# Minibinder mutations against an anaerobic benzoate catabolism transcriptional regulator

The target is the anaerobic benzoate catabolism transcriptional regulator of Amycolatopsis sp. YIM 10.

Target sequence: MLPMTQEEGALDSLVRKRIRALRVAQGWSLEELAGRAHLSQSSLSRIENGQRRLALDQLVTLARALDTTLDQLVENAADDVVISPMNHGTHGLSWPMKGDPAMSVMRRRLTEPPPDNPAKMRAHPGREWMVVLSGTAVLMLGHRRFRVETNQAAEFPTMMPHAIGAEGGPCDVMFIFDRDARRGHRENGDADS

Starting binder: MSAEERFRRAVIRWAVFLLRDEAGDPGEEILDELDERIERQAGLSPEAVDDIVDELIASIRSS

Here is the predicted structure of the unmutated complex.
Amino acid sequence: MLPMTQEEGALDSLVRKRIRALRVAQGWSLEELAGRAHLSQSSLSRIENGQRRLALDQLVTLARALDTTLDQLVENAADDVVISPMNHGTHGLSWPMKGDPAMSVMRRRLTEPPPDNPAKMRAHPGREWMVVLSGTAVLMLGHRRFRVETNQAAEFPTMMPHAIGAEGGPCDVMFIFDRDARRGHRENGDADS
Amino acid sequence: MSAEERFRRAVIRWAVFLLRDEAGDPGEEILDELDERIERQAGLSPEAVDDIVDELIASIRSS
């Protein structure tokens, strides 16, 4: 049985360090945060320094005052390193990037060739990176055609008209792209390459 | 995971920390009771959870 004090002392110390770090990042004195959290300055000082119990209600109040969330304050990197995908059916799987919520990771299985008519292609702000996990993909960038084979990758600006499809059978492709770049394309879980 | 689920997990994590910090190793029965009482709450009130933790600490110390 693991000693309680080792792991839980680490969480306690981490949470208190995060509170102080967020306060300093806001440019706030102890007095300013204490006022927002309805605490005395001396109480907040003792909380930050580990010299006073930090009740759950106080922690939630501090999170709100610091414009963050309880889960972000108590997040343990070891507990949260494994990310499960969201399943979009035929549109594939996606994973959030917790460190950069504006970025998305998506895996799709492509079975159809891409259109070769630029009027049927997409263009939007941002950049896209892709890698072929199996099979062969065809990347269209305007009138240019690129074969991207298993283990090869491509990176391109998405303001160029672009489309991606399969050649010679199904292929699995992993994409990394800016979620905001999808806003003008599709909704309802459609993947956009 | 939803924002509500993330908040609930965080509440439980900190409540378990508080219980262990104040009362030492509470044992499986007390931890199960904590989980059950938190789960039964309609709406997850931090103040009510603090009260549950305090009651459980008192129970451990009186045994």

All structures and binding effects here are computed predictions, not measurements.

## Design 1: Arg6→Glu + Phe7→Tyr + Phe17→Arg + Asp54→Glu

Problem: Binder Arg6 and Asp54 form salt bridges with target Asp71 and Arg53. Binder Phe7 rests on target Val60 and Leu70, and Phe17 on target Glu8 and Asp12. What happens when all four change?

Solution: The predicted loss is large, and no reliable pose emerges. Glu6 may repel target Asp71, though no mutation is isolated. The starting binder remains the parent sequence.

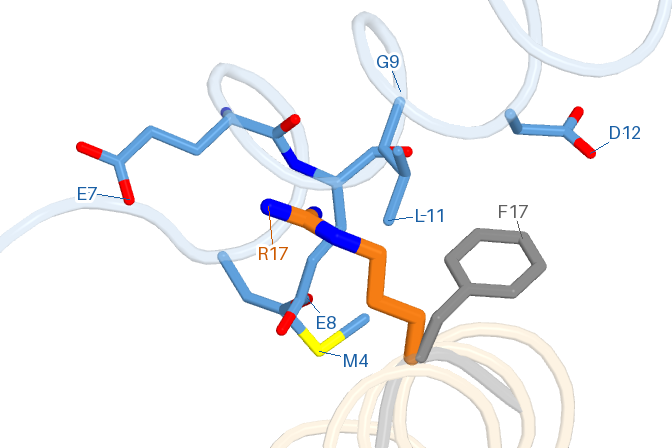
Phe17→Arg overlaid on the parent pose near target Glu8 and Asp12, with the old side chain gray, the new orange and target residues blue. Throughout, dashed lines are the polar contacts of just the one model drawn; the text counts only contacts that most of the models share.

## Design 2: Phe17→Trp + Arg20→Met

Problem: Binder Phe17 lies against target Glu8 and Asp12, while Arg20 touches target Met4 and pairs with Glu8. How do hydrophobic replacements fare?

Solution: They rank far lower, with no dependable pose, and are dropped. Extra bulk and a missing positive charge probably suit this acidic patch poorly.

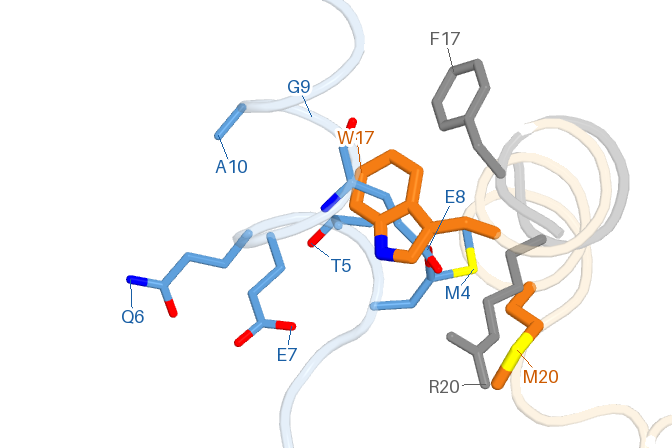
Phe17→Trp + Arg20→Met overlaid on the parent pose near target Met4 and Glu8.

## Design 3: Val11→Ala

Problem: Binder Val11 contacts target Leu56 and Leu70. What does shortening it do?

Solution: The modelled interaction gets stronger, and this becomes the parent sequence. Ala11 touches only Leu56, while binder Arg13 reaches target Asn76. The contacts do not clearly explain the gain.

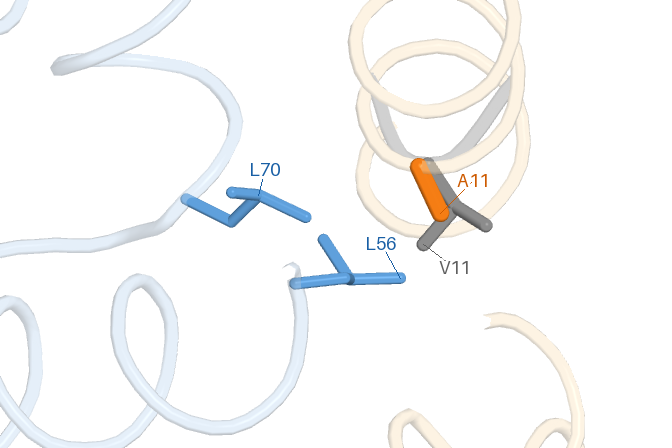
Val11→Ala beside target Leu56 and Leu70.

## Design 4: Arg6→His + Ala10→Leu + Arg13→Leu + Leu18→Gln

Problem: Binder Arg6 pairs with target Asp71, and Ala10 meets target Leu70, Asp71 and Val74. Binder Arg13 contacts target Leu11, Val74 and Asn76, and Leu18 grazes target residues 53–56. What follows?

Solution: The set is predicted to be highly damaging and is discarded. His6 and Gln18 hydrogen-bond to target Asp71 and Arg53, but the Asp71 salt bridge disappears. Binder Phe7, Ala11 and Trp14 lose target Val60, Leu56 and Leu11, respectively, suggesting disturbed hydrophobic packing.

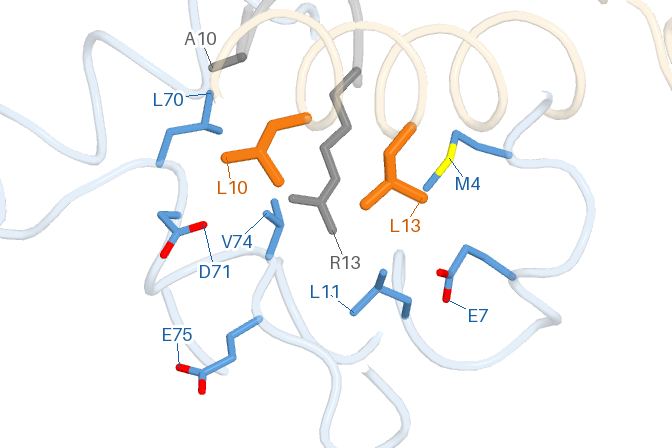
Arg13→Leu + Ala10→Leu near target Leu11, Leu70, Asp71 and Val74.

## Design 5: Asp21→Met

Problem: Binder Asp21, on helix 1, has no consistent target contact. What does methionine do here?

Solution: The modelled interaction gets much weaker, so the parent sequence stands. Met21 only brushes target Met4, the pose moves, and binder Arg13 loses target Asn76. The longer side chain may not fit among its present neighbours.

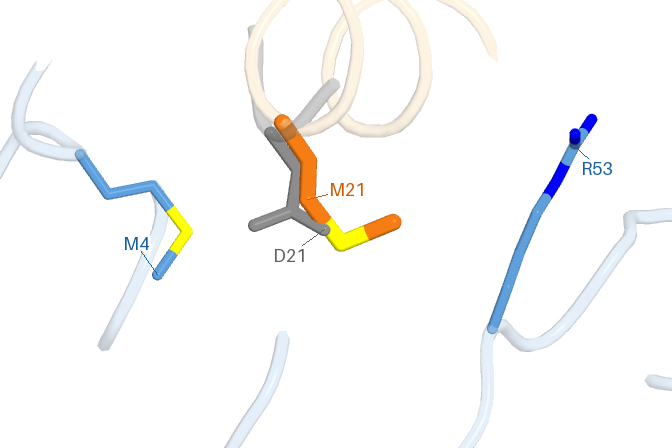
Asp21→Met with target Met4 and Arg53.

## Design 6: Pro46→Tyr

Problem: Binder Pro46, on helix 3, nestles against target Leu56, Asp57 and Val60. How does an aromatic ring compare?

Solution: It is predicted to be strongly deleterious, leaves the pose uncertain and is not kept. Tyrosine is probably too bulky for this close contact.

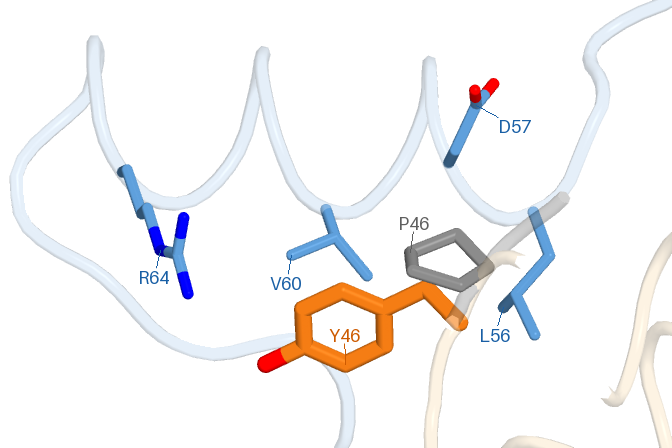
Pro46→Tyr near target Leu56, Asp57 and Val60.

## Design 7: Phe7→Ile + Arg20→His

Problem: Binder Phe7 covers target Val60 and Leu70, and Arg20 forms a salt bridge with target Glu8. What is the effect of replacing both?

Solution: A large predicted loss, without a trustworthy pose, rules out the pair. Shorter, mostly neutral histidine probably cannot sustain the salt bridge, though Ile7 could also contribute.

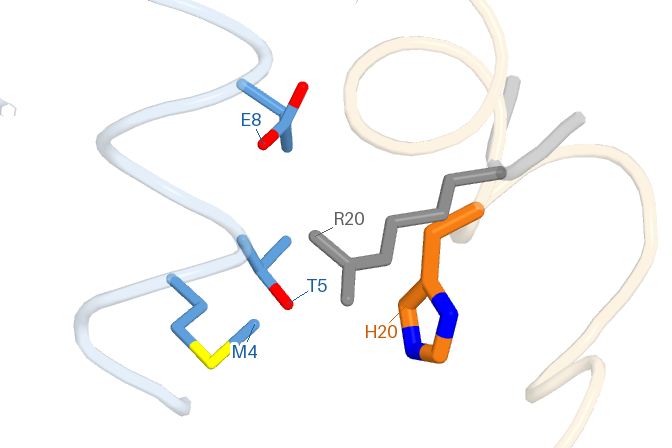
Arg20→His overlaid on the parent pose near target Met4 and Glu8.

## Design 8: Phe17→His + Glu47→Gln

Problem: Binder Phe17 touches target Glu8 and Asp12, and Glu47 sits against target Asp57. How do these mutations rank?

Solution: They rank higher, and both enter the parent sequence. His17 hydrogen-bonds to Asp12, while Gln47 keeps the Asp57 contact without like-charge repulsion. Either could explain the gain, which comes despite binder Arg13 losing target Asn76.

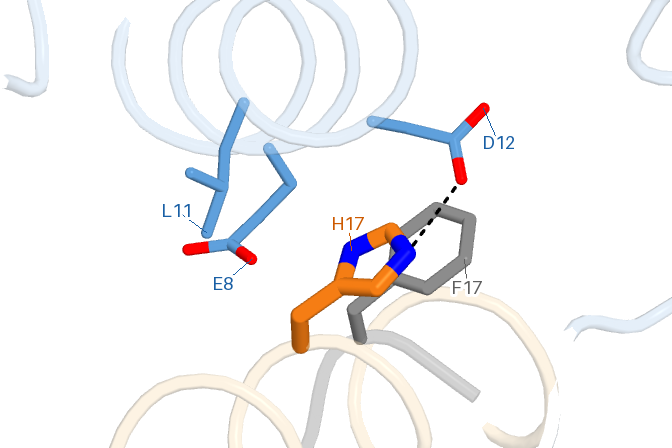
Phe17→His beside target Glu8, Leu11 and Asp12.

## Design 9: Ala11→Val + Gln41→Asn

Problem: Binder Ala11 touches target Leu56, while Gln41 lies in a loop without steady target contact. What do these mutations change?

Solution: The pair is predicted to be neutral and is not adopted. Val11 regains target Leu70, and Asn41 stays off the interface. Alanine's earlier advantage may depend on the surrounding sequence.

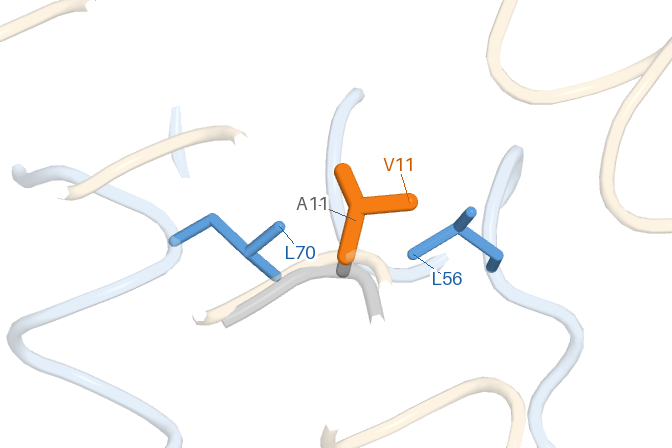
Ala11→Val near target Leu56 and Leu70, with the old binder overlaid on the new pose.

## Design 10: Pro46→Asp

Problem: Binder Pro46 contacts target Leu56, Asp57 and Val60. How does a small, charged residue fare?

Solution: It ranks far lower and is set aside. Asp46 keeps those neighbours, but binder Asp50 now lies near the like-charged target Asp57, and Ala11 loses target Leu56. Together with Design 6, this suggests the site prefers something both compact and nonpolar.

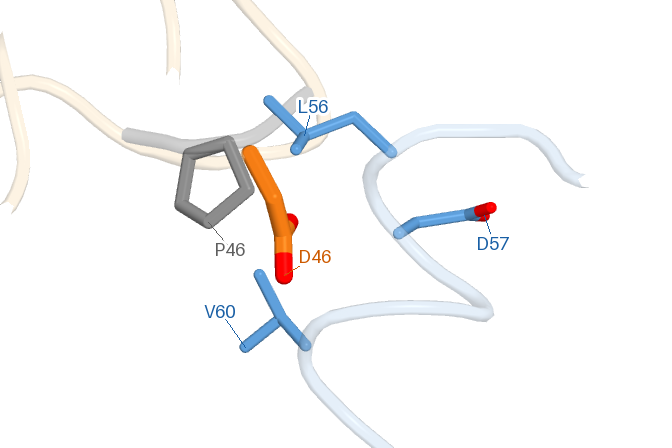
Pro46→Asp beside target Leu56, Asp57 and Val60.

## Design 11: Asp21→Met

Problem: Binder Asp21 still lacks a steady target contact, but the parent sequence now carries His17 and Gln47. What does methionine do in this setting?

Solution: It is predicted to be beneficial and is carried forward. Met21 settles on target Glu8 and Asp12, binder His17 gains target Leu11, and Trp14 releases Asp12. The contrast with Design 5 may arise because His17, one helical turn away, leaves more room than phenylalanine.

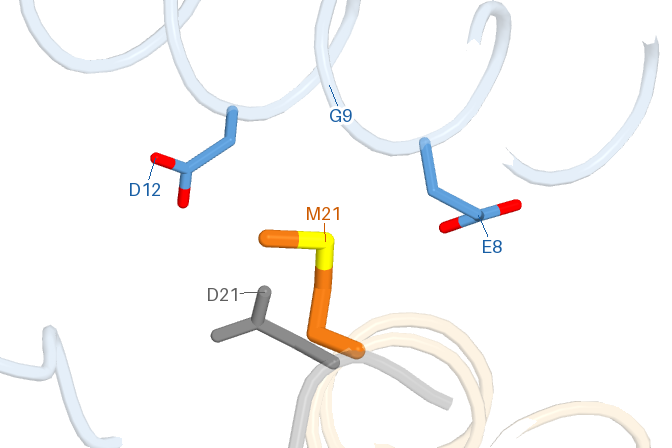
Asp21→Met beside target Glu8, Gly9 and Asp12.

## Design 12: Phe7→His

Problem: Binder Phe7 rests on target Val60 and Leu70. What happens with a more polar ring?

Solution: Histidine is predicted to be tolerated, with no clear gain, so Phe7 stays. Both contacts survive, suggesting that a flat ring can serve here even when partly polar.

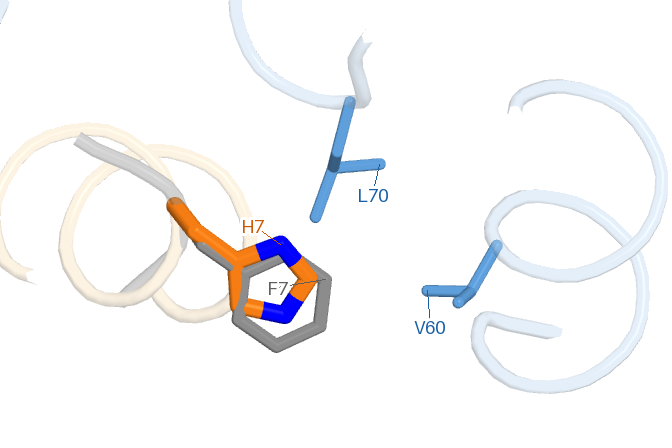
Phe7→His near target Val60 and Leu70, with the old binder overlaid on the new pose.

## Design 13: Ala11→Leu + Trp14→Glu + Met21→Arg + Glu22→Lys

Problem: Binder Trp14 contacts target Leu11, Val15, Leu54, Leu56 and Leu59, and hydrogen-bonds to the Leu54 backbone. Binder Ala11 touches target Leu56, Met21 meets target Glu8 and Asp12, and Glu22 skims target Arg53. What results?

Solution: The modelled interaction gets far weaker, no convincing pose remains, and the set is dropped. Placing glutamate in a hydrophobic pocket is a likely cause, though untested alone.

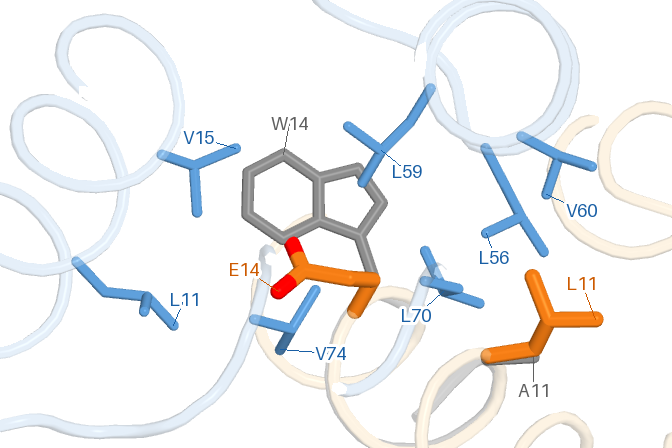
Trp14→Glu + Ala11→Leu overlaid on the parent pose near target Leu11, Val15, Leu56 and Leu59.

## Design 14: Arg6→Tyr + Ala10→Tyr + Leu18→Met + Arg20→Asn

Problem: Binder Arg6 and Arg20 pair with target Asp71 and Glu8. Binder Ala10 faces target Leu70 and Asp71, and Leu18 lightly touches target residues 53–56. How does this combination fare?

Solution: It is predicted to be severely deleterious, with no reliable pose, and is not retained. Removing both arginines sacrifices their salt bridges, and Tyr10 may crowd the target.

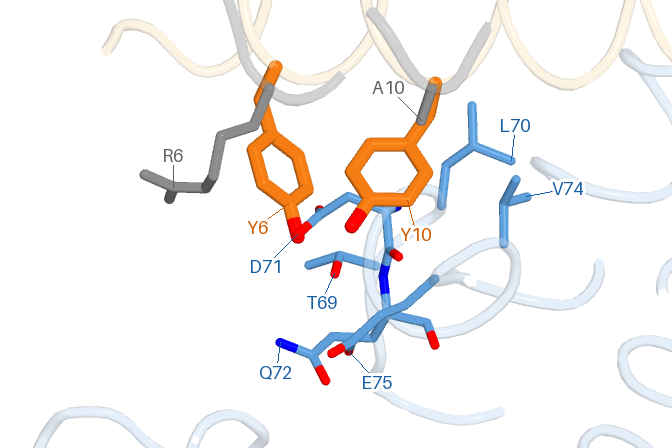
Ala10→Tyr + Arg6→Tyr overlaid on the parent pose near target Leu70, Asp71 and Val74.

## Design 15: Trp14→Leu + Glu22→Tyr + Val53→Gln + Asp54→Thr

Problem: Binder Trp14 fills the target's leucine-rich pocket. Binder Glu22 and Val53 graze target Arg53, with which Asp54 forms a salt bridge. What do these replacements do?

Solution: They bring a large predicted loss and an unresolved pose, leaving the parent sequence unchanged. Leucine probably underfills the pocket and cannot supply tryptophan's side-chain hydrogen bond. Losing the salt bridge may also matter.

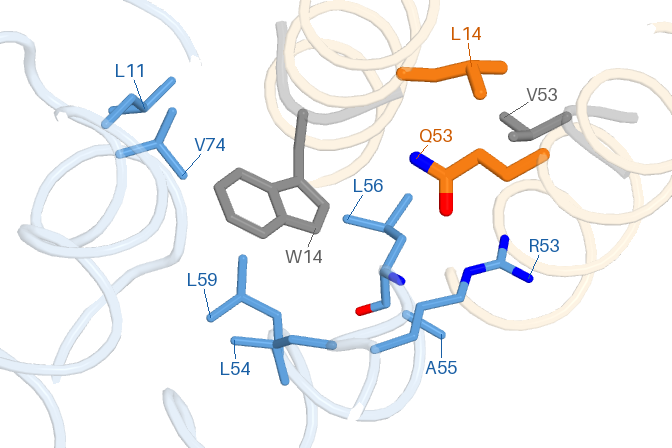
Trp14→Leu + Val53→Gln overlaid on the parent pose near target Arg53, Leu54, Leu56 and Leu59.

## Design 16: Ser2→Thr + Leu18→Ile + Asp35→Ala + Ile38→Thr

Problem: Binder Leu18 brushes target residues 53–56. Ser2, in a loop, and Asp35 and Ile38, on helix 2, make no lasting target contacts. What is the outcome?

Solution: The set is predicted to be advantageous, and all four mutations are kept. Ile18 packs against target Arg53 and Ala55, while the others remain off the interface. Its branched shape may fit better, but indirect effects from the other three cannot be excluded.

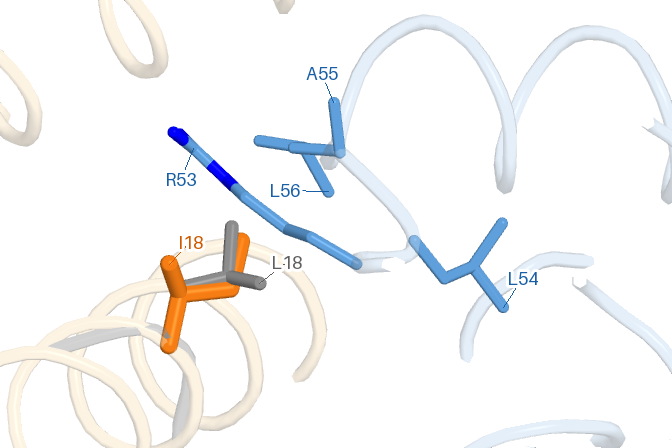
Leu18→Ile near target Arg53, Leu54, Ala55 and Leu56, with the old binder overlaid on the new pose.

## What the predictions favor

Design 16 is the best overall, ranking far above the start with a confidently modelled interface. It combines Ser2→Thr + Val11→Ala + Phe17→His + Leu18→Ile + Asp21→Met + Asp35→Ala + Ile38→Thr + Glu47→Gln.

Final binder: MTAEERFRRAAIRWAVHILRMEAGDPGEEILDELAERTERQAGLSPQAVDDIVDELIASIRSS

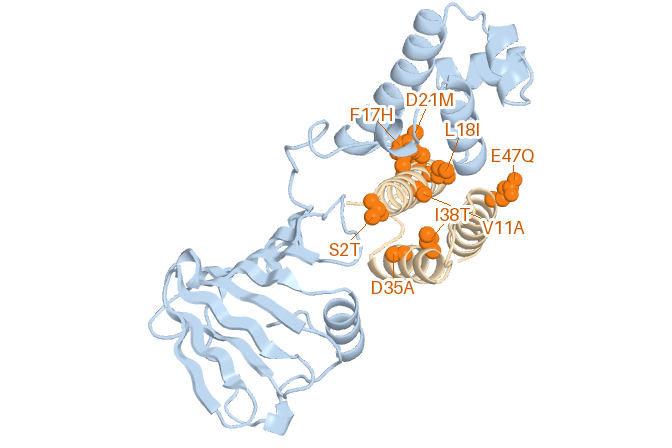
The final complex, with the target pale blue, the binder pale orange and side chains that differ from the start as orange spheres.

The predictions favor a hydrophobic centre on binder helix 1: Trp14 in the target's leucine-rich pocket, a ring at position 7 and small residues at 10 and 11. On helix 3, compact Pro46 and Val49 cover target Leu56, while Asp50 hydrogen-bonds to the backbone of target Leu56 and Asp57.

Around this centre, they favor complementary charges: binder Arg6 against target Asp71, Arg13 and Arg20 against target Glu8, and Asp54 against target Arg53. The best design also places hydrogen-bonding His17 and neighbouring Met21 by target Asp12, neutral Gln47 by target Asp57, and Ile18 against target Arg53 and Ala55.

The predictions disfavor bulk or negative charge at binder position 46, and Met21 before His17 and Gln47 are in place. They also argue against replacing Trp14, enlarging Ala10 or removing the salt bridges, although those changes are tested only in combination with others.